The starting design was a helical minibinder of 91 residues against a bacterial ROK family protein, of which the sequence here may be a single domain.

Target sequence: MPNLGFDIGGTNLRVLRLNDDGSSSALQQQQHPNEPEAIISIVVKLARTLIQETTESITTIGVGCAGHVLPTGVIKSSPNLPNFIDFPLKQILEEEIQTQVLVENDANCSAWAEYQIGAG

Starting design: SREELKRALRRAFEALVRAARELRPSGGSEESRRAYRRALLAFLFAMQDVAAENGVEVRFPPDVLRDLKEGRLTPESVRELREEVERALSA

Backbone model:
């Protein structure tokens, strides 16, 4: 049973699929304009495409986002996504995708940024 | 840095194993299950970051994958998973 994982950074998002055969696929990073509607549209489109590409059910989508994430999946605030204030990310994504969504604080989102920005 | 990615993977692996131990055979509390899923997501991205840095693909043995998804890591599956982590760190 494949699962999907999204990592939403301040300028890019990443998606990872964990397949039933034990492989994981890192899809290409995509830029986003740091606007809630646009981010939702990108995530929903990618999730729908990836769900359609597999004959196996995707039962859970994980979304990592840096910031203060309440247990309800509401983003209280995010330093990298300043327009996500009291934003009901979990609810919106579940309504659009019709799949369980879990929103968590993504401790590893910053590792990519530190690697790139530390050089510059 | 490259070393920071490796350190992040080590920490994510240790946190995953700890979160799995907090689950009971009956699946634990909802809080414990959420903690495990958070640790699992962080671990999977950390593994992918190290694997991408080294240009290799992550692949878990089928029984390890099942145990990862269900949060029912046995001592054997932890040992096998550690071997995969060490292989990625050594690449």
């Amino acid at each position: 049973m494949p699962n999907l994982g999204f990592d939403i950074g301040g300028t890019n998002l990443r998606v990872l699929r964990l397949n039933d055969d034990g492989s994981s696929s890192a899809l290409q990073q995509q830029q986003h304009p740091n606007e809630p509607e646009a981010i939702i549209s990108i995530v929903v489109k990618l999730a729908r495409t990836l769900i359609q590409e597999t004959t196996e059910s995707i039962t859970t989508i994980g979304v990592g986002c840096a910031g203060h994430v309440l247990p309800t999946g509401v983003i209280k605030s995010s330093p990298n996504l300043p327009n996500f204030i009291d934003f009901p990310l979990k609810q919106i994504l579940e309504e659009e995708i019709q799949t369980q969504v879990l929103v968590e604080n993504d401790a590893n989102c910053s590792a990519w940024a530190e690697y790139q920005i530390g050089a510059g | 840095s490259r070393e920071e990615l490796k350190r992040a993977l080590r920490r994510a692996f240790e946190a995953l194993v700890r979160a799995a131990r907090e689950l009971r055979p009956s699946g634990g509390s909802e809080e414990s299950r959420r903690a495990y899923r958070r640790a699992l997501l962080a671990f999977l991205f950390a593994m992918q970051d190290v694997a991408a840095e080294n240009g290799v693909e992550v692949r878990f043995p089928p029984d390890v994958l099942r145990d990862l998804k269900e949060g029912r890591l046995t001592p054997e599956s932890v040992r096998e998973l550690r071997e995969e982590v060490e292989r990625a760190l050594s690449a």

The binder's second helix lay across the target's strands. From it, Phe45 packed against target Gly5, Phe6, Asp7, Arg14 and Leu16, while binder Leu41 and Leu44 met target Gly62 and Leu18. On either side, binder Arg38 and Asp49 formed salt bridges with target Glu104 and Arg14. The following loop made backbone hydrogen bonds to target Gly22 and Ser24, and the third helix reached target Leu18 and Asp20.

Every structure and effect described here was computed rather than measured.

## Mutant 1: E70R + V78I

For the E70R + V78I mutant, the predicted strength of binding persisted. Neither position, in the third and fourth helices respectively, made steady contact with the target before or after, which probably explains why even a charge reversal mattered little. The starting sequence remained the working design.

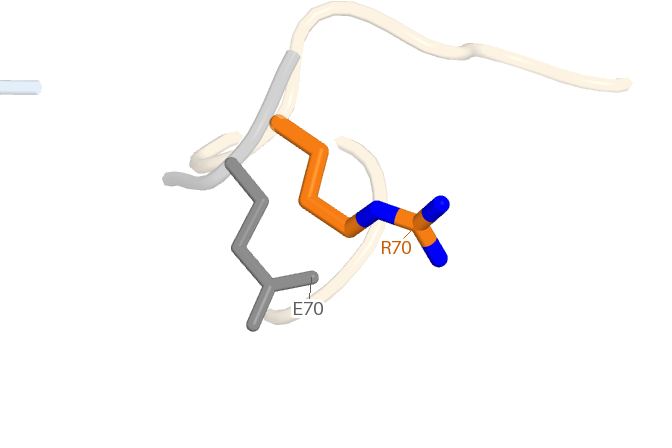
E70R, with the old side chain gray and the new one orange; target residues, blue in other close-ups, are too distant to appear. Here and below, any dashes link polar atoms that lie close in one sampled model; some don't hold up in repeat predictions, and the text doesn't count them.

## Mutant 2: R2L

Engineered into the working design, R2L preserved predicted binding. Neither arginine nor leucine at this first-helix position engaged the target steadily. Elsewhere, binder Arg34 gained contacts with target Pro71 and Glu104 without evident benefit, and the mutation was not kept.

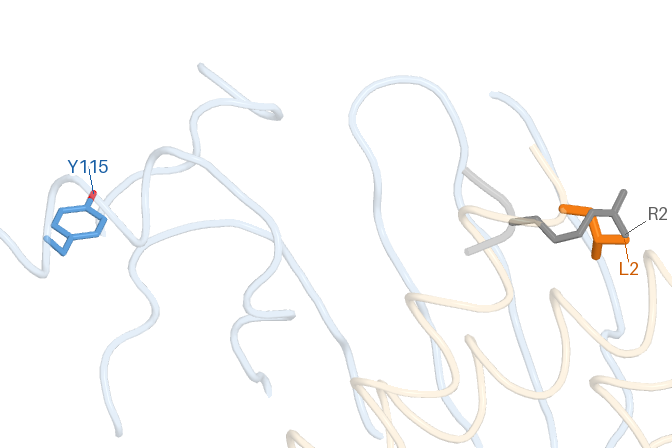
R2L, shown with target Tyr115.

## Mutant 3: R37T

The computed verdict on R37T was beneficial. In the second helix, arginine had rested against target Leu102, whereas threonine met target Pro2. Binder Ala42 also reached target Asn108, and binder Arg34 gained packing with target Pro71 and a salt bridge to Glu104. Those Arg34 contacts had not helped R2L, so relief of crowding by the shorter side chain may have mattered more. R37T was carried forward.

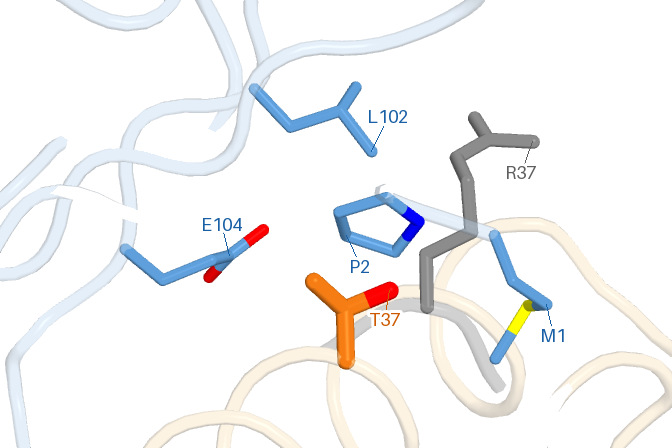
R37T among target Met1, Pro2, Leu102 and Glu104.

## Mutant 4: A8V + R59P

With A8V + R59P, the predicted strength of binding shrank sharply, and the binder could not be placed reliably. Ala8 in the first helix had only grazed target Trp112. Arg59 in the binder's loop had touched target Ser23 and held target Asp21 by a salt bridge and a hydrogen bond to its backbone. Proline removes that charge and constrains the loop, a plausible cause, though neither mutation was tested alone. Both were dropped.

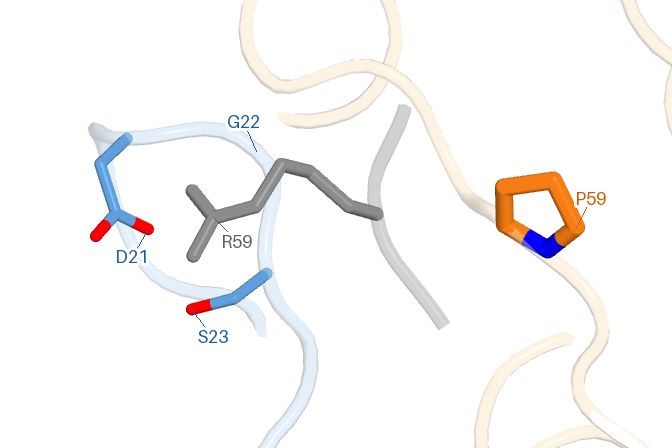
R59P laid onto the earlier design's pose, beside target Asp21, Gly22 and Ser23.

## Mutant 5: K69A

Introduced into the working design, K69A greatly loosened predicted binding and left no dependable model of the complex. Lys69 in the third helix had lain against target Leu18 and paired with target Asp20. Alanine offers neither the long hydrocarbon stem nor the charged tip, and either loss may have mattered. Lysine stayed.

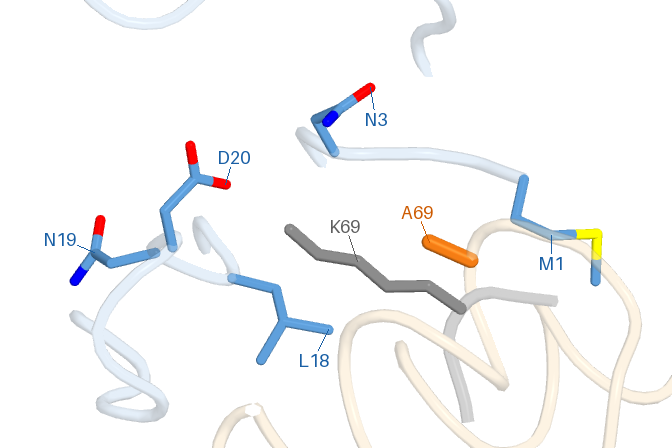
K69A laid onto the earlier design's pose, near target Met1, Leu18 and Asp20.

## Mutant 6: L40Y + L44I

The prediction for L40Y + L44I was strongly beneficial. Both positions lie in the second helix. Leu40 had only brushed target Met1, but tyrosine packed against target Met1 and Pro2 and hydrogen-bonded to the Pro2 backbone. At position 44, isoleucine kept target Leu16 and gave up Leu18.

Elsewhere, binder Arg34 and Lys69 gained hydrogen bonds to the backbones of target Val69 and Met1, respectively. Binder Thr37 exchanged target Pro2 for Glu104, and binder Ala42 left target Ala107 and Asn108. A ring with a polar tip seems well suited to the target's N-terminus, but the gain can only be assigned to the pair. Both joined the working design.

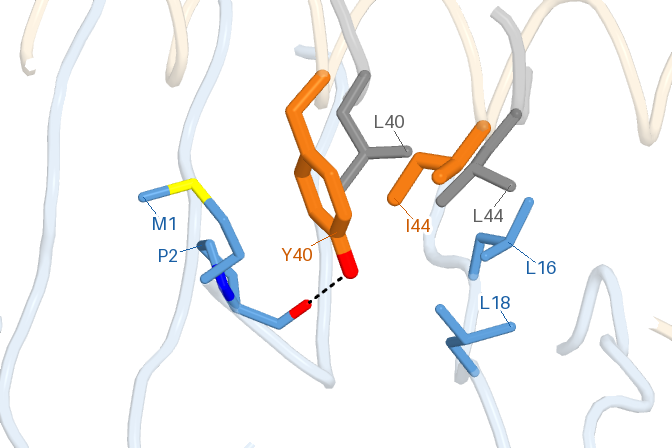
L40Y + L44I with target Met1, Pro2, Leu16 and Leu18.

## Mutant 7: Q48I

For the Q48I mutant, modelled binding strength fell steeply. Gln48 in the second helix had touched target Leu16 and Ala26 and hydrogen-bonded to Ser24. Isoleucine retained only Leu16, and binder Val58 also lost its packing against target Ser24. A shorter, branched, nonpolar side chain apparently fitted this partly polar spot poorly. Glutamine was retained.

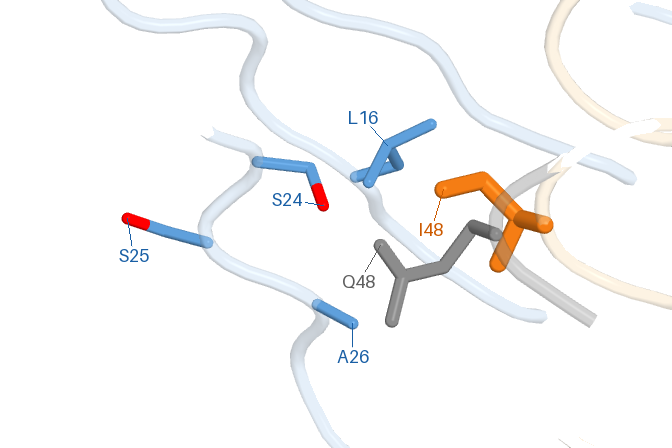
Q48I beside target Leu16, Ser24, Ser25 and Ala26.

## Mutant 8: F45L

Built into the working design, F45L severely weakened predicted binding. From the second helix, Phe45 had spanned target Gly5, Phe6, Asp7, Arg14 and Leu16, of which leucine reached only Asp7. Glycine leaves a strand's backbone exposed, and a broad, flat ring probably covers that surface as leucine cannot. Phenylalanine stayed.

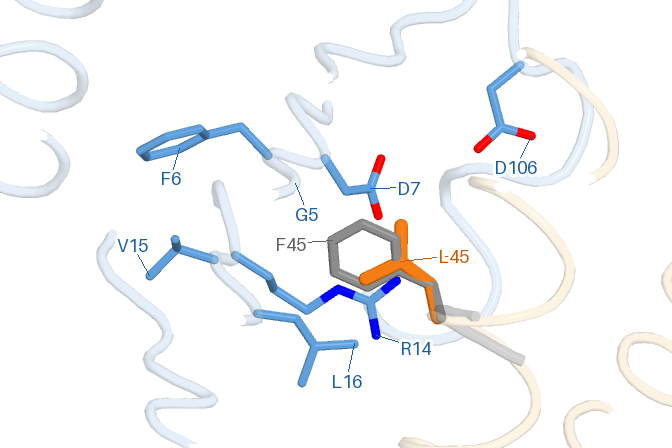
F45L with target Gly5, Phe6, Asp7, Arg14, Val15 and Leu16.

## Mutant 9: F60Y

The computed verdict on F60Y was favorable. Like phenylalanine, tyrosine at this loop position packed against target Leu18 and Gly22 and made a backbone hydrogen bond with Gly22. The unchanged contacts did not explain the benefit of the added hydroxyl. F60Y entered the working design.

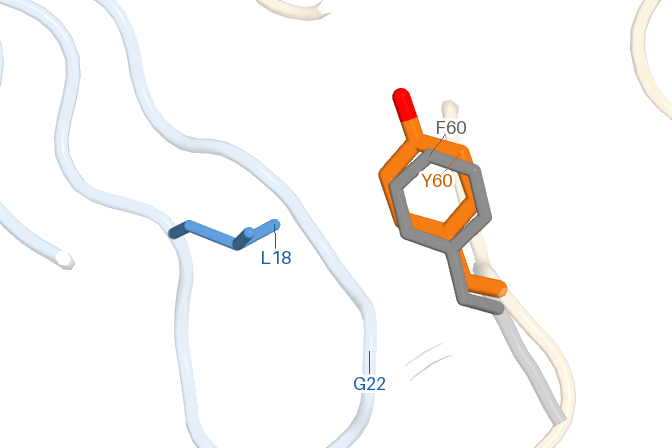
F60Y next to target Leu18 and Gly22.

## Mutant 10: E4R

With E4R, the expected strength of binding held steady. Glu4 in the first helix had no stable partner on the target, while arginine reached target Glu114 and formed a salt bridge. Peripheral ion pairs compete with water, which may be why this one added little. It was not kept.

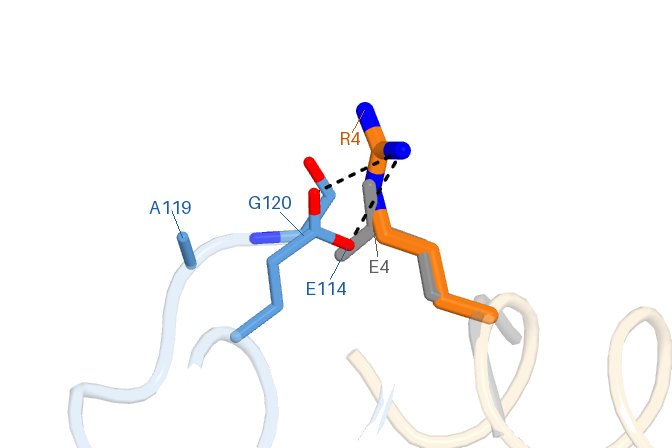
E4R with target Glu114, Ala119 and Gly120.

## Mutant 11: T37R + L65V

Engineered into the working design, T37R + L65V loosened predicted binding. The restored arginine kept threonine's contacts with target Leu102 and Glu104, adding Met1 and a salt bridge to Glu104. In the third helix, Val65 kept target Leu18 but exchanged Asp20 for Gly22. Binder Leu41 and Lys69 gained contacts too, so more contacts did not mean a better design. The result agreed with the earlier preference for Thr37, although L65V may have contributed. Neither was adopted.

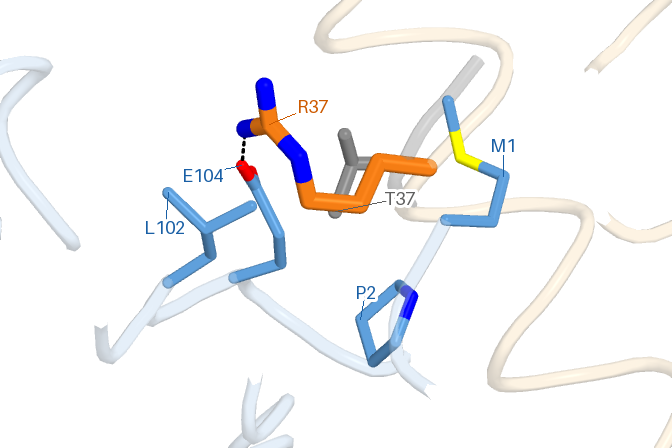
T37R among target Met1, Pro2, Leu102 and Glu104.

## Mutant 12: V58Q

V58Q was computed to be inconsequential. Val58 in the loop had packed against target Ser24, whereas glutamine only skimmed target Gly22, Ser23 and Ser24. Binder Gln48 also lost its hydrogen bond to target Ser24, suggesting that this bond alone did not account for the Q48I result. Valine remained.

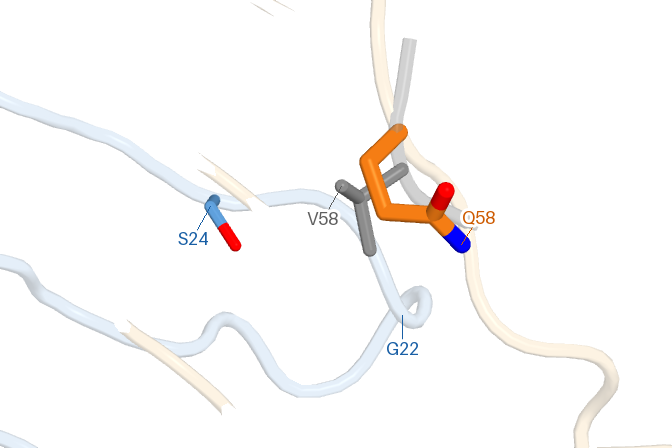
V58Q beside target Gly22 and Ser24.

## Mutant 13: E53D

For the E53D mutant, predicted binding strength stayed about level. Glu53 in the second helix had made no lasting target contact, while the shorter aspartate touched and hydrogen-bonded to target Tyr115. That bond may simply have replaced one to water. The working design was unchanged.

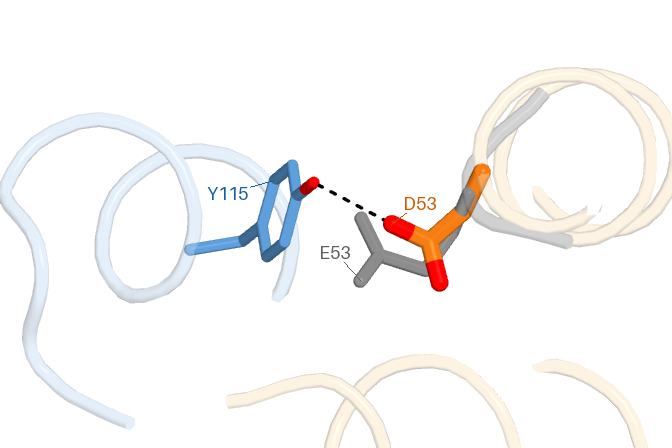
E53D with target Tyr115.

## Mutant 14: E4S

Placed in the working design, E4S preserved modelled binding. Unlike glutamate, serine hydrogen-bonded to target Glu114, and binder Glu53 picked up target Tyr115. Acidic, basic and neutral residues had now performed alike at this first-helix position, suggesting that it contributed little. E4S was set aside.

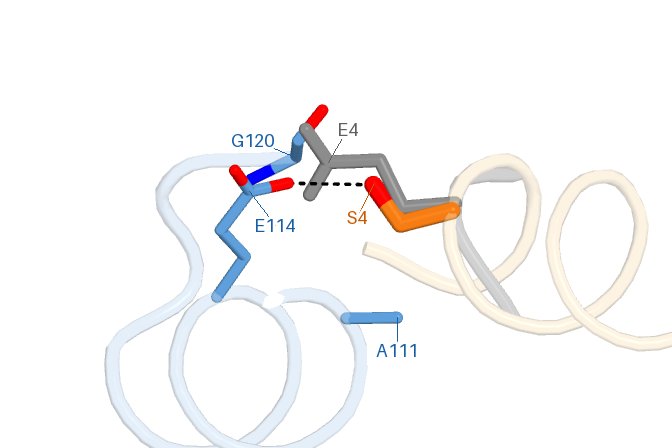
E4S near target Ala111, Glu114 and Gly120.

## Mutant 15: T37F

The computed verdict on T37F was detrimental. Phenylalanine kept target Leu102 and Glu104 and added Met1, Pro2, Gly62 and Val103, but binder Leu41 lost its contact with target Gly62. The ring may have crowded this neighbor one helical turn away, consistent with compact threonine also outperforming arginine. Thr37 stayed.

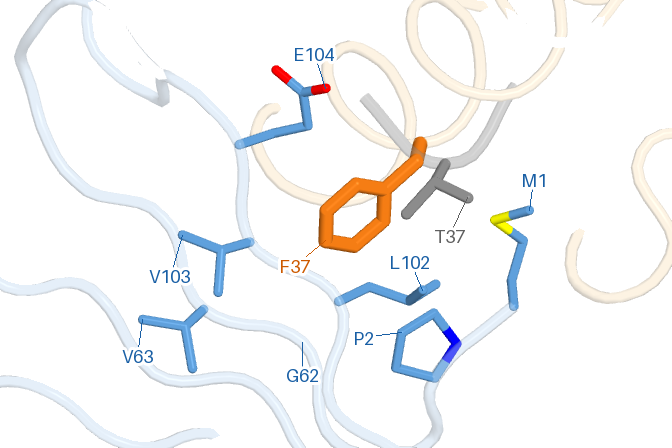
T37F among target Met1, Pro2, Gly62, Leu102, Val103 and Glu104.

## Mutant 16: Y60M + L65V

With Y60M + L65V, the predicted strength of binding shrank. In the loop, Met60 kept target Leu18 and the backbone bond to target Gly22, but no longer packed against that glycine. Binder Val65 kept target Leu18 and lost Asp20. Binder Pro62 reached target Asp21, while binder Arg59 lost its hydrogen bond to that residue's backbone. Both replacements may have covered this target turn less fully, but their effects could not be separated. Neither was kept.

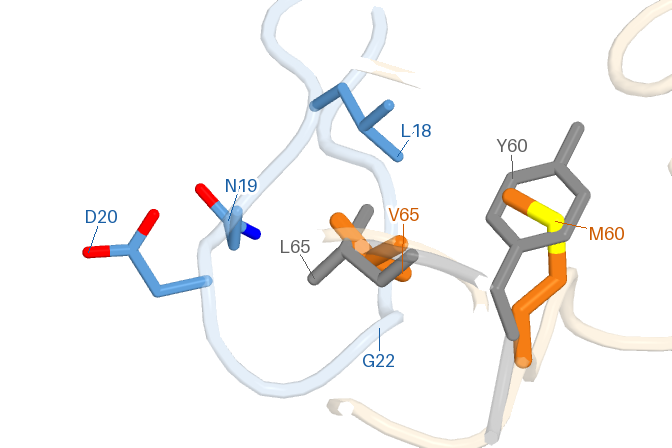
Y60M + L65V with target Leu18, Asn19, Asp20 and Gly22.

## Mutant 17: L5H + I44E

Introduced together, L5H + I44E greatly loosened predicted binding. In the first helix, Leu5 had no steady target contact, and histidine merely grazed target Trp112. Binder Ile44 had packed against target Leu16, whereas glutamate only brushed Leu16, Leu18 and Ser24. Binder Gln48 also lost its hydrogen bond to target Ser24. Placing a charge beside the target's leucines was the likelier cause, though L5H could have disturbed the binder's fold. Both were discarded.

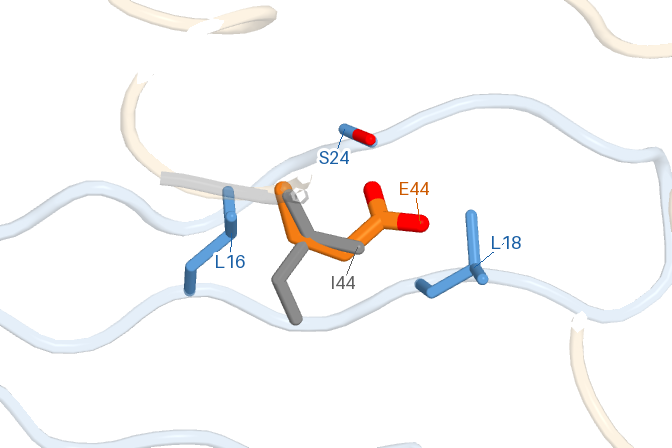
I44E beside target Leu16, Leu18 and Ser24.

## Mutant 18: L41F + E84V

The prediction for L41F + E84V was strongly detrimental. In the second helix, Phe41 retained leucine's contacts with target Pro2 and Gly62 and added Gly5. Position 84 in the fourth helix engaged the target in neither form. The contacts did not explain the loss; the ring may have been too bulky, though an indirect effect of E84V remained possible. Neither was carried forward.

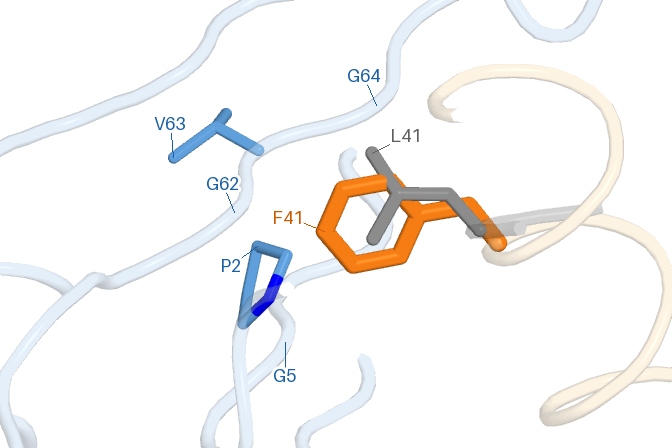
L41F with target Pro2, Gly5, Gly62, Val63 and Gly64.

## Mutant 19: L41T

For the L41T mutant, predicted binding strength dropped sharply. Leucine had reached target Pro2 and Gly62, while threonine held no stable target contact. The shorter, more polar side chain probably left a gap over the strand. Leu41 was retained.

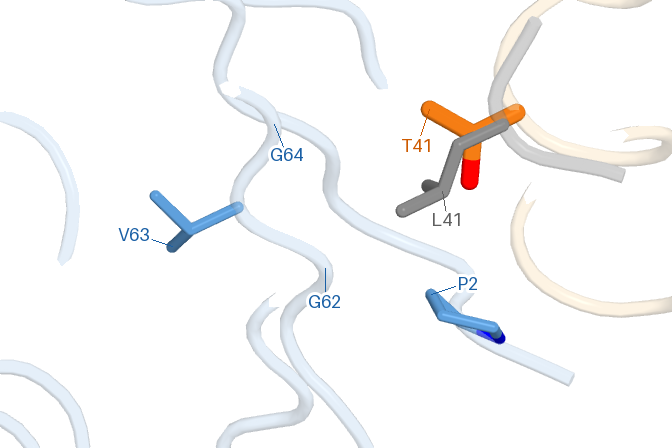
L41T near target Pro2, Gly62, Val63 and Gly64.

## The best design and what the target wants

The best design carried R37T + L40Y + L44I + F60Y. It was predicted to bind far better than the start, with a confidently modelled interface.

Final sequence: SREELKRALRRAFEALVRAARELRPSGGSEESRRAYTRAYLAFIFAMQDVAAENGVEVRYPPDVLRDLKEGRLTPESVRELREEVERALSA

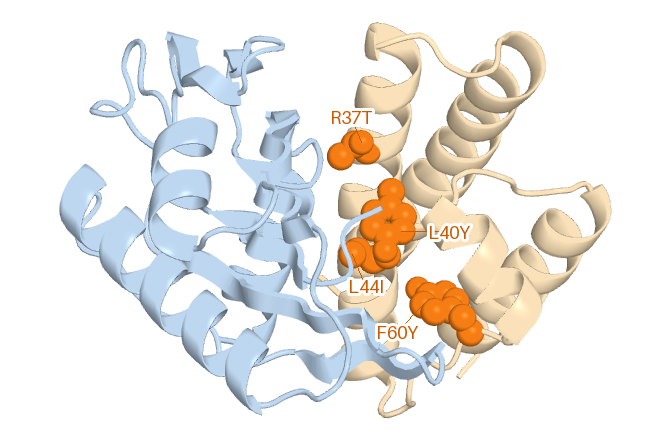
The whole final complex, with the target pale blue, the binder pale orange and side chains that differ from the start as orange spheres.

The predictions favored a helix fitted closely to the target's glycine-containing strands. On the binder, single mutations supported an aromatic ring at 45, leucine's nonpolar reach at 41, a long polar glutamine at 48 and a compact threonine at 37. Binder Tyr40, against the target's N-terminus, and Ile44, against target Leu16, were favored as a pair. Around target Leu18 to Gly22, the predictions preferred binder Tyr60 and Lys69, with less direct support for Arg59 and Leu65. Salt bridges from binder Arg34 and Arg38 to target Glu104, and from binder Asp49 to target Arg14, were present but never tested directly.

The predictions argued against shortening binder residues 41, 45, 48 or 69 and against bulk at 37. Paired mutations also cast doubt on a ring at 41, a negative charge at 44 and proline at 59. Extra polar contacts with target Glu114 and Tyr115 brought no clear predicted gain, so fit in the center appeared to matter more than added contacts at the edge.